Interviewer: What chemical problem does this site pose?

Designer: The target, a RelE/ParE family toxin from Enterobacterales, presents aromatic and aliphatic side chains mixed with charged ones. A nanobody has to cover the greasy parts without burying charges that lack a partner. The structures and the changes in binding all come from computation, and none is measured.

Interviewer: Here are the sequences, each numbered sequentially along its chain.

Target: MRMDNLLRLFVEWSYNKERKKSGITDFQLRQLVVELLADPKDGSLGGGVYKKRVALQAGTRGGARTIIIYHQGDRVYFLDGWEKKDVPKSGPEIPPNVLNFYKLQSRMFKSKTENQIKTDLENKVYIEMAKAEVEKKYD

Starting nanobody: QVQLVESGGGLVQPGRSLRLSCAASGYEREIAFMAWYRQAPGKQRELVASIFSRVSTIYADSVKGRFTISRDNGKNTVYLQMNSLKPEDTAVYYCNVIRFNYWGQGTQVTVSS

Backbone model:
């Protein structure tokens, strides 16, 4: 079987609505995938979970954050996000219980079959964006 | 300032059902992550069920098949349908917005003959 250069991209239903309100485009989400693949250690939270920064054009200081689950070589899931200005002043930006929740979602997503993904799409758990072509390195 | 108000608790006999409601106010965006926790006397607060998005749910093993978490689309209201209640389900039930760690005052559920 030939090596697959295409990644499937999914966006959690509620996050898809909120990122659009923030002005975060499909192009910007694809650019986060490019950044993730170029430097896989940057933003890693463990368990295939990543936090990436997204610049906002509307003058929002600090931009936004997007939580990404990456199933290596297969698919990407944009799970959650927020504008930096909305982070509560006290406590960590990602509390330990929230991080554990992201890692649980990562394990669940990675174990899904094609039939389960189809059902999730029909039930509007997430939407699927156009696939992203990824330049593979041969070394 | 997000405010959470739980309702629907009460005293019921084993085998009966209750439906808990939680309404969140003071936040105009959709809250993606909402949960129910419970705390029995002398025990630590434990996760009962959580929901993110419309249909992505997680349940504690002790309530799977008996409890169902759900939400109203477009509203920050979450429900917990509790069927086949057992005495060990007796606790104060709390609603929680997971990411912001906001909690309600709780609603008492007592299952006793």
């Amino acid at each position: 079987m030939r090596m697959d250069n295409l990644l499937r991209l999914f966006v959690e239903w509620s996050y898809n609505k909120e990122r659009k309100k923030s002005g975060i485009t499909d192009f910007q989400l694809r650019q986060l995938v490019v950044e993730l693949l170029a430097d896989p250690k940057d933003g890693s939270l463990g368990g295939g979970v990543y936090k990436k920064r997204v610049a906002l054009q509307a003058g929002t200081r600090g931009g936004a954050r997007t939580i990404i689950i990456y199933h290596q070589g297969d698919r990407v899931y944009f799970l959650d996000g927020w504008e930096k200005k909305d982070v509560p002043k006290s406590g960590p930006e990602i509390p330990p219980n929230v991080l554990n929740f992201y890692k649980l979602q990562s394990r669940m997503f990675k174990s899904k079959t094609e039939n389960q993904i189809k059902t999730d799409l029909e039930n509007k758990v997430y939407i699927e964006m156009a696939k992203a072509e990824v330049e593979k390195k041969y070394d | 300032q997000v405010q959470l108000v739980e309702s629907g608790g009460g005293l019921v006999q084993p085998g009966r059902s209750l439906r808990l409601s939680c309404a969140a106010s003071g936040y105009e965006r959709e809250i993606a992550f909402m949960a129910w926790y419970r705390q029995a006397p002398g025990k630590q607060r434990e996760l009962v069920a959580s929901i993110f998005s419309r249909v992505s749910t997680i349940y504690a093993d002790s309530v799977k098949g008996r409890f169902t978490i759900s939400r109203d689309n477009g509203k920050n209201t979450v429900y917990l349908q509790m069927n086949s209640l057992k005495p060990e389900d007796t606790a104060v039930y709390y609603c929680n917005v997971i990411r912001f760690n906001y909690w309600g005052q709780g609603t008492q559920v007592t299952v006793s003959s």

The first step is S53G, in the binder's CDR2. What happens?

Designer: Predicted affinity is about the same. Serine hydrogen-bonds to target E12 and the backbone of V125, while glycine only grazes E12 and S14. Those bonds seem to add little net benefit, and the starting design stays.

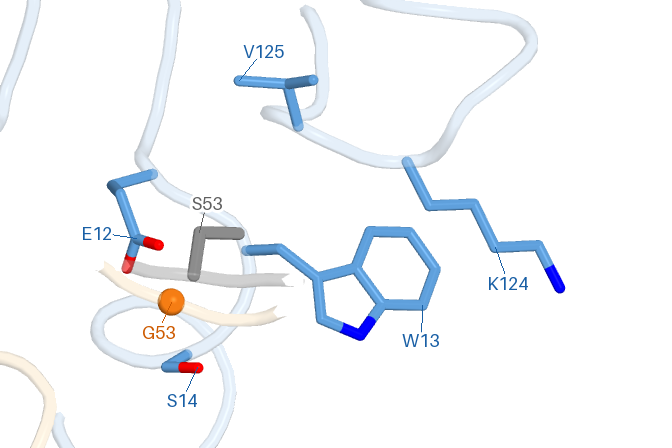
S53G near target E12, S14 and V125, with the old side chain gray, the new one orange and target residues blue. In every panel, a dashed line is a polar contact in that particular model; the text goes by what most predictions agree on, which may be fewer bonds.

Interviewer: What about F52W+R99S+F100S, across CDR2 and CDR3?

Designer: Predicted affinity falls, and the variant has no reliable pose, so it is dropped. Binder F52 originally lies against target E12, L79, F101 and Q105, R99 pairs with target D80, and F100 touches target P88. Serines cannot replace that charge or bulk, and tryptophan may crowd its site, but the effects cannot be separated.

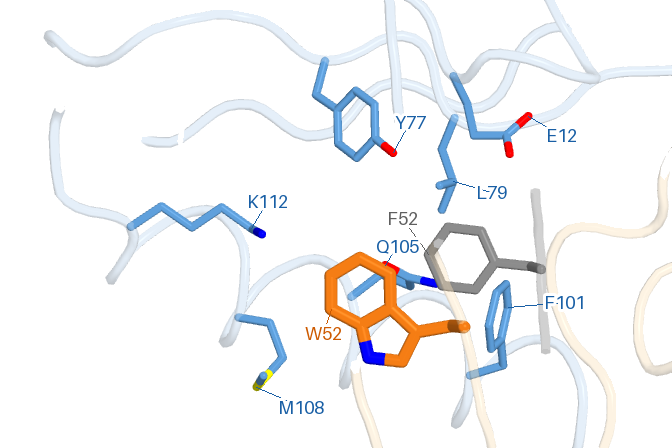
F52W beside target E12, L79, F101 and Q105.

Interviewer: And R99K alone?

Designer: That is expected to help, and it becomes the best design so far. Lysine keeps arginine's salt bridge to target D80, its hydrogen bond to the G81 backbone and its packing on W82. Elsewhere, binder R54 is no longer close to the like-charged target K17, though binder F52 loses some packing. The contacts don't clearly explain the gain.

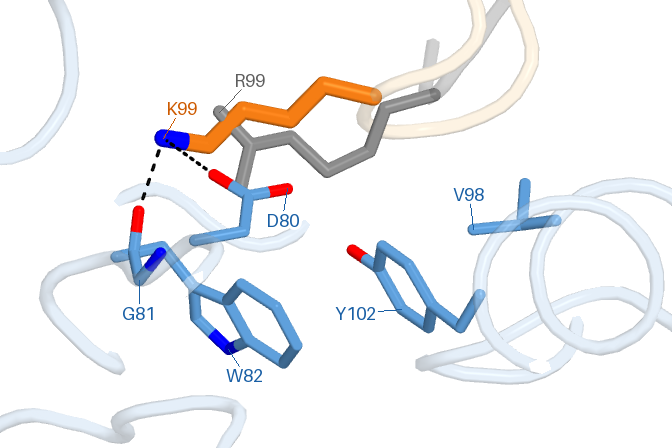
R99K with target D80, G81 and W82.

Interviewer: With that lysine in place, how does R29G+F52L fare?

Designer: Predicted affinity rises, and both mutations are kept. In CDR1, glycine gives up arginine's salt bridge to target E18, but binder K99 now pairs with that glutamate. Position 52 trades packing on target F101, Q105 and M108 for E12. The loops may be settling differently, and neither mutation can take the credit alone.

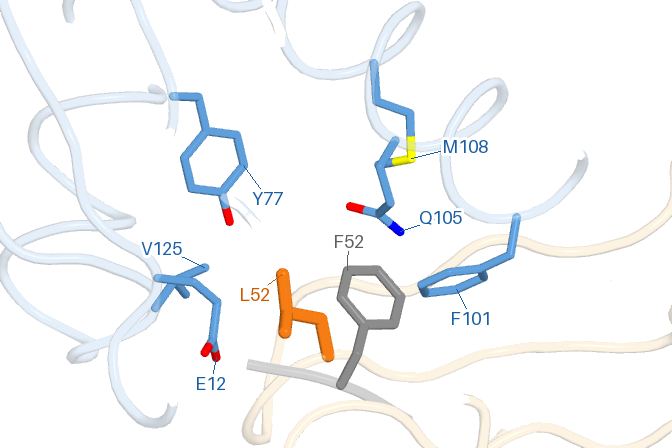
F52L among target E12, F101, Q105 and M108.

Interviewer: What does A32G do in CDR1?

Designer: It brings a predicted gain and is carried forward. Both alanine and glycine hardly reach target E12 and S14, so direct contact is an unlikely cause. Binder S56 gains packing on target V125, which might reflect a small adjustment that glycine allows.

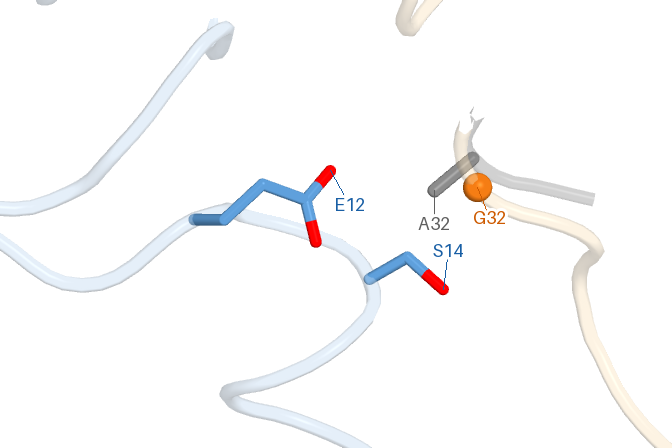
A32G near target E12 and S14.

Interviewer: And its neighbor, F33P?

Designer: Predicted affinity increases, so proline joins the best design so far. Phenylalanine touches target L79, F101 and Q105, whereas proline keeps only F101, and binder E30 gains packing on target K17. Proline restricts the backbone and may steady the loop, though that is an inference.

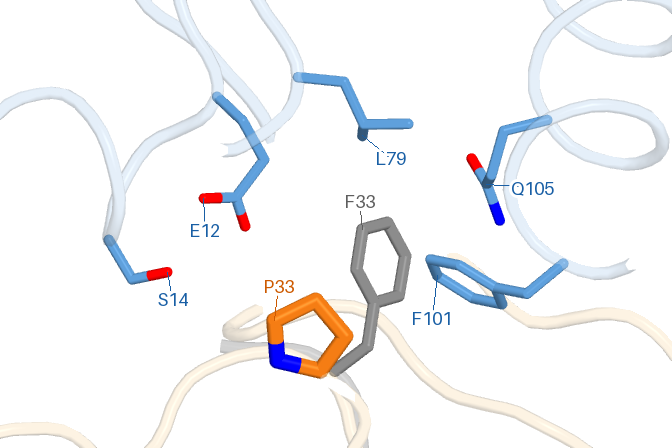
F33P with target L79, F101 and Q105.

Interviewer: Does S53G behave differently in this background?

Designer: Predicted affinity again holds level. Serine's hydrogen bonds to target E12 and the S14 backbone disappear, while binder L52 shifts from target F101 and Q105 toward E12, L79 and V125. The repacking may offset the lost bonds. Serine stays.

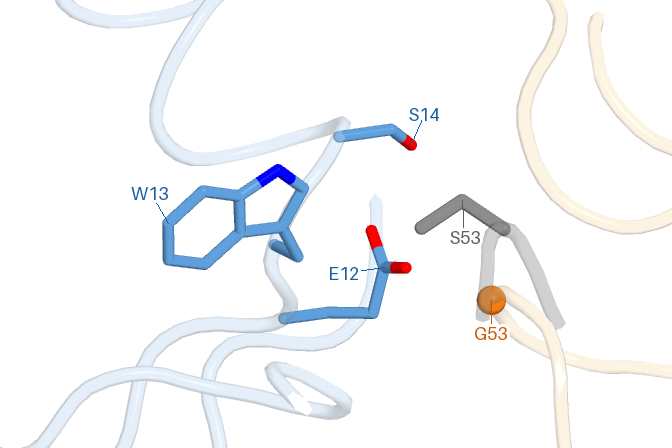
S53G beside target E12, W13 and S14.

Interviewer: What comes of S53H+N96Q?

Designer: There is no clear predicted change, and neither is adopted. Histidine exchanges serine's hydrogen bonds for packing on target W13 and S14, perhaps an even trade. In CDR3, position 96 only skims target N97 with either side chain.

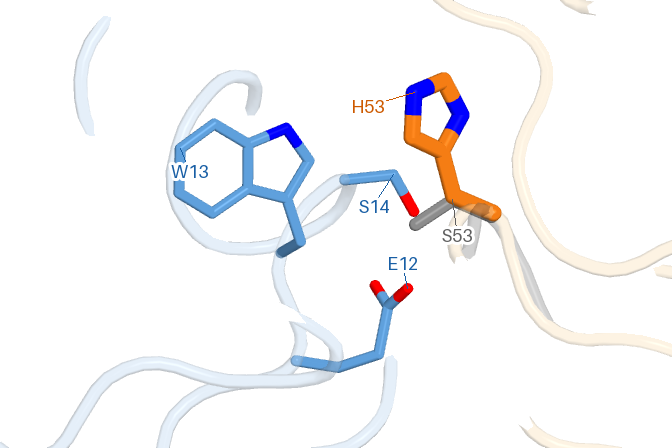
S53H beside target E12, W13 and S14.

Interviewer: The next step is E30V+R54F+V55G. What is the result?

Designer: A predicted gain, and all three are kept. Position 30 gives up a salt bridge with target K17 and packs on W13. Phenylalanine at 54 lies against target W13 and K124, as arginine does, but without bringing a positive charge near that lysine. Position 55 makes little contact before or after. More nonpolar cover for the tryptophan is a plausible reason, though no single mutation is isolated.

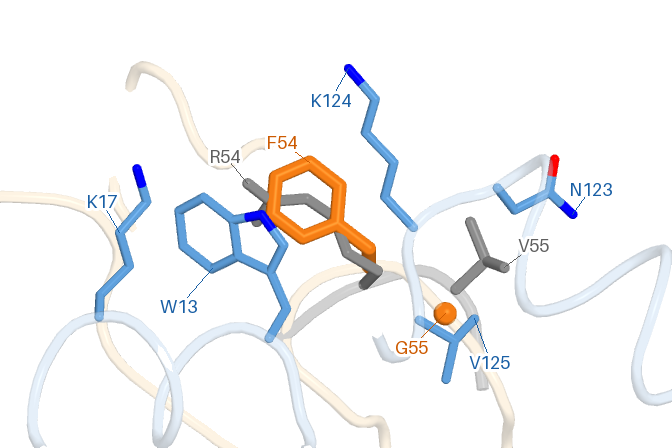
R54F+V55G near target W13, K124 and V125.

Interviewer: How about Y27N+L52S?

Designer: Predicted affinity falls sharply, with no dependable pose, and the pair is discarded. In the best design so far, Y27 in CDR1 hydrogen-bonds to target E18, and L52 rests on target E12, F101 and Q105. Asparagine may be too short for that bond, and serine offers little nonpolar surface. Either or both could be responsible.

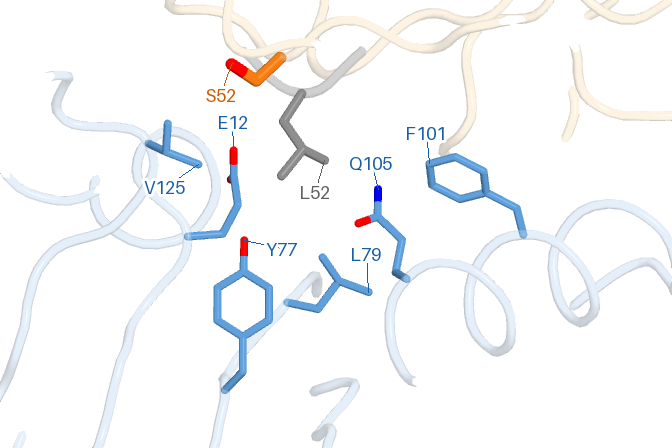
L52S among target E12, F101 and Q105.

Interviewer: Back at position 53, what does S53I do?

Designer: It is expected to hurt badly, so serine remains. Serine bonds to target E12 and S14, and the isoleucine variant cannot be placed with confidence. Glycine and histidine are tolerated in earlier backgrounds, so lost bonds or size alone seem insufficient explanations. A greasy side chain branching next to the backbone may fit this polar spot poorly.

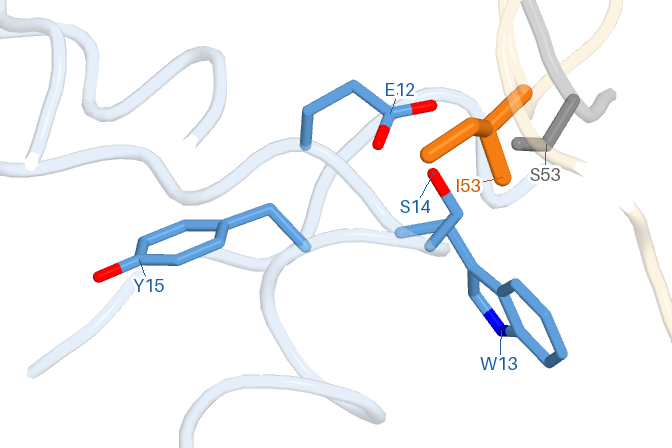
S53I laid onto the earlier design's pose, near target E12, W13 and S14.

Interviewer: And F54I+N101M?

Designer: That gives a large predicted loss and is left behind. Isoleucine still touches target W13 and K124 and adds V125, but has no flat ring to offer the tryptophan. In CDR3, methionine keeps target P95 while losing asparagine's packing on V98 and hydrogen bond to N97. The ring, the bond or both may matter.

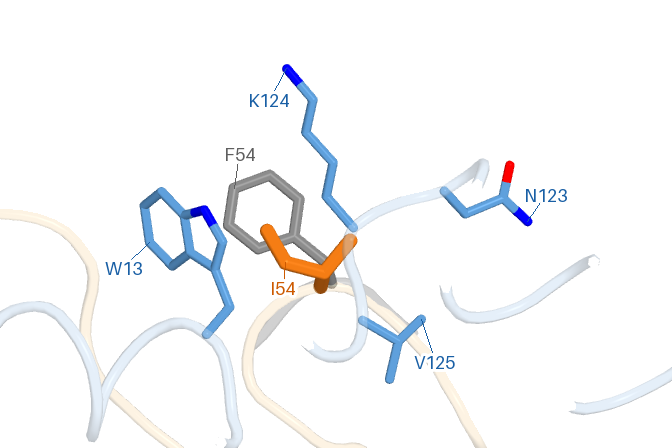
F54I with target W13, K124 and V125.

Interviewer: What if position 30 reverts, with V30E?

Designer: Predicted affinity is essentially unchanged, and valine stays. Glutamate still packs on target W13, and adds K17 contact and a backbone hydrogen bond to E18. Meanwhile, binder S53 loses its side-chain bonds and binder K99 its bridge to E18. This suggests that the earlier triple mutation owes more to positions 54 and 55.

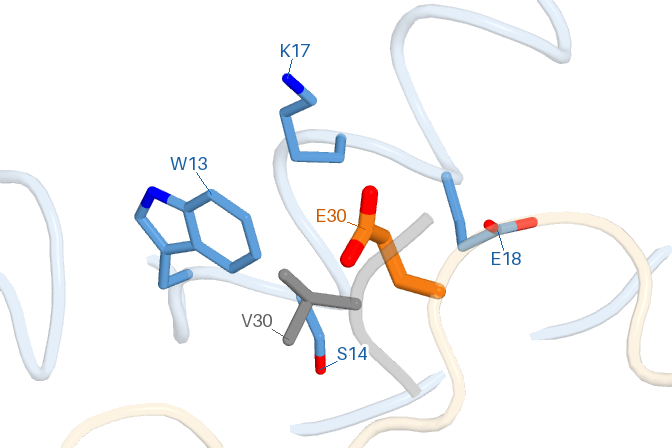
V30E near target W13, K17 and E18.

Interviewer: How does G55I turn out?

Designer: Predicted affinity decreases, so glycine is retained. Isoleucine packs on target N123 and V125, where glycine makes almost no contact, but binder S53 and K99 lose the same polar interactions as in the previous step. Those losses are tolerated there, so they cannot be the whole explanation. The loop may favor glycine's backbone freedom.

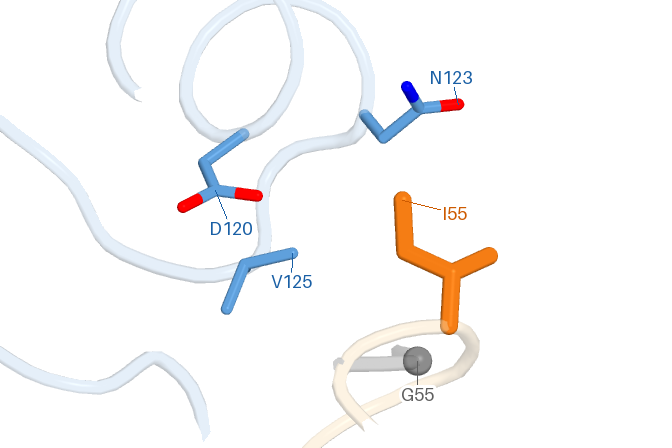
G55I beside target N123 and V125.

Interviewer: What about V30F+L52V?

Designer: Together they are expected to hurt, and neither is kept. Phenylalanine adds target S14 to the W13 contact at position 30. The shorter valine at 52 holds target E12 and F101 but loses Q105. Reduced reach could explain the result, as could the extra bulk at 30.

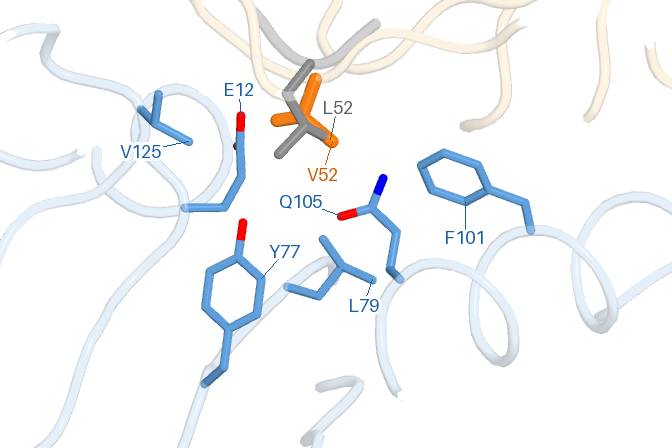
L52V among target E12, F101 and Q105.

Interviewer: Which design is best overall?

Designer: The one carrying R29G+E30V+A32G+F33P+F52L+R54F+V55G+R99K. Its predicted affinity is far above the starting design's, and its modelled interface is confident.

Final nanobody: QVQLVESGGGLVQPGRSLRLSCAASGYEGVIGPMAWYRQAPGKQRELVASILSFGSTIYADSVKGRFTISRDNGKNTVYLQMNSLKPEDTAVYYCNVIKFNYWGQGTQVTVSS

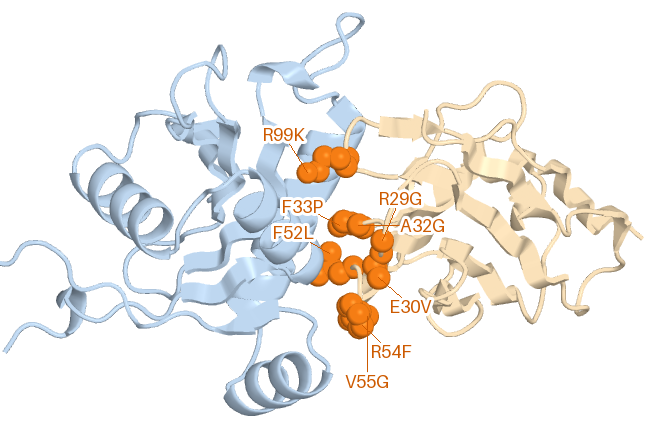
The whole final complex, with the target pale blue, the binder pale orange and side chains that differ from the start as orange spheres.

Interviewer: So what does this target want from a binder?

Designer: The predictions favor nonpolar cover for its aromatic residues. Binder P33, L52 and I98 gather around target F101, and binder F54 and V30 meet target W13, although position 30 also accepts glutamate. Binder I58 lies against target L104 and M108, and binder F100 against target W82 and P88.

Around that packing, they favor lysine at binder 99 for target D80 and E18. Binder Y27 hydrogen-bonds to target E18, binder S53 to target E12 and S14, and binder Y37 and N101 to target N97, though the serine is replaceable. Glycine suits binder positions 32 and 55, and proline suits 33.

They argue against isoleucine at binder 53 or 55. Less certainly, since these come only in combination, they disfavor shrinking L52 or swapping it for tryptophan, removing the rings at 27, 54 or 100, losing the charge at 99, and giving up the hydrogen bond at 101. Extra contacts alone do not ensure a predicted gain.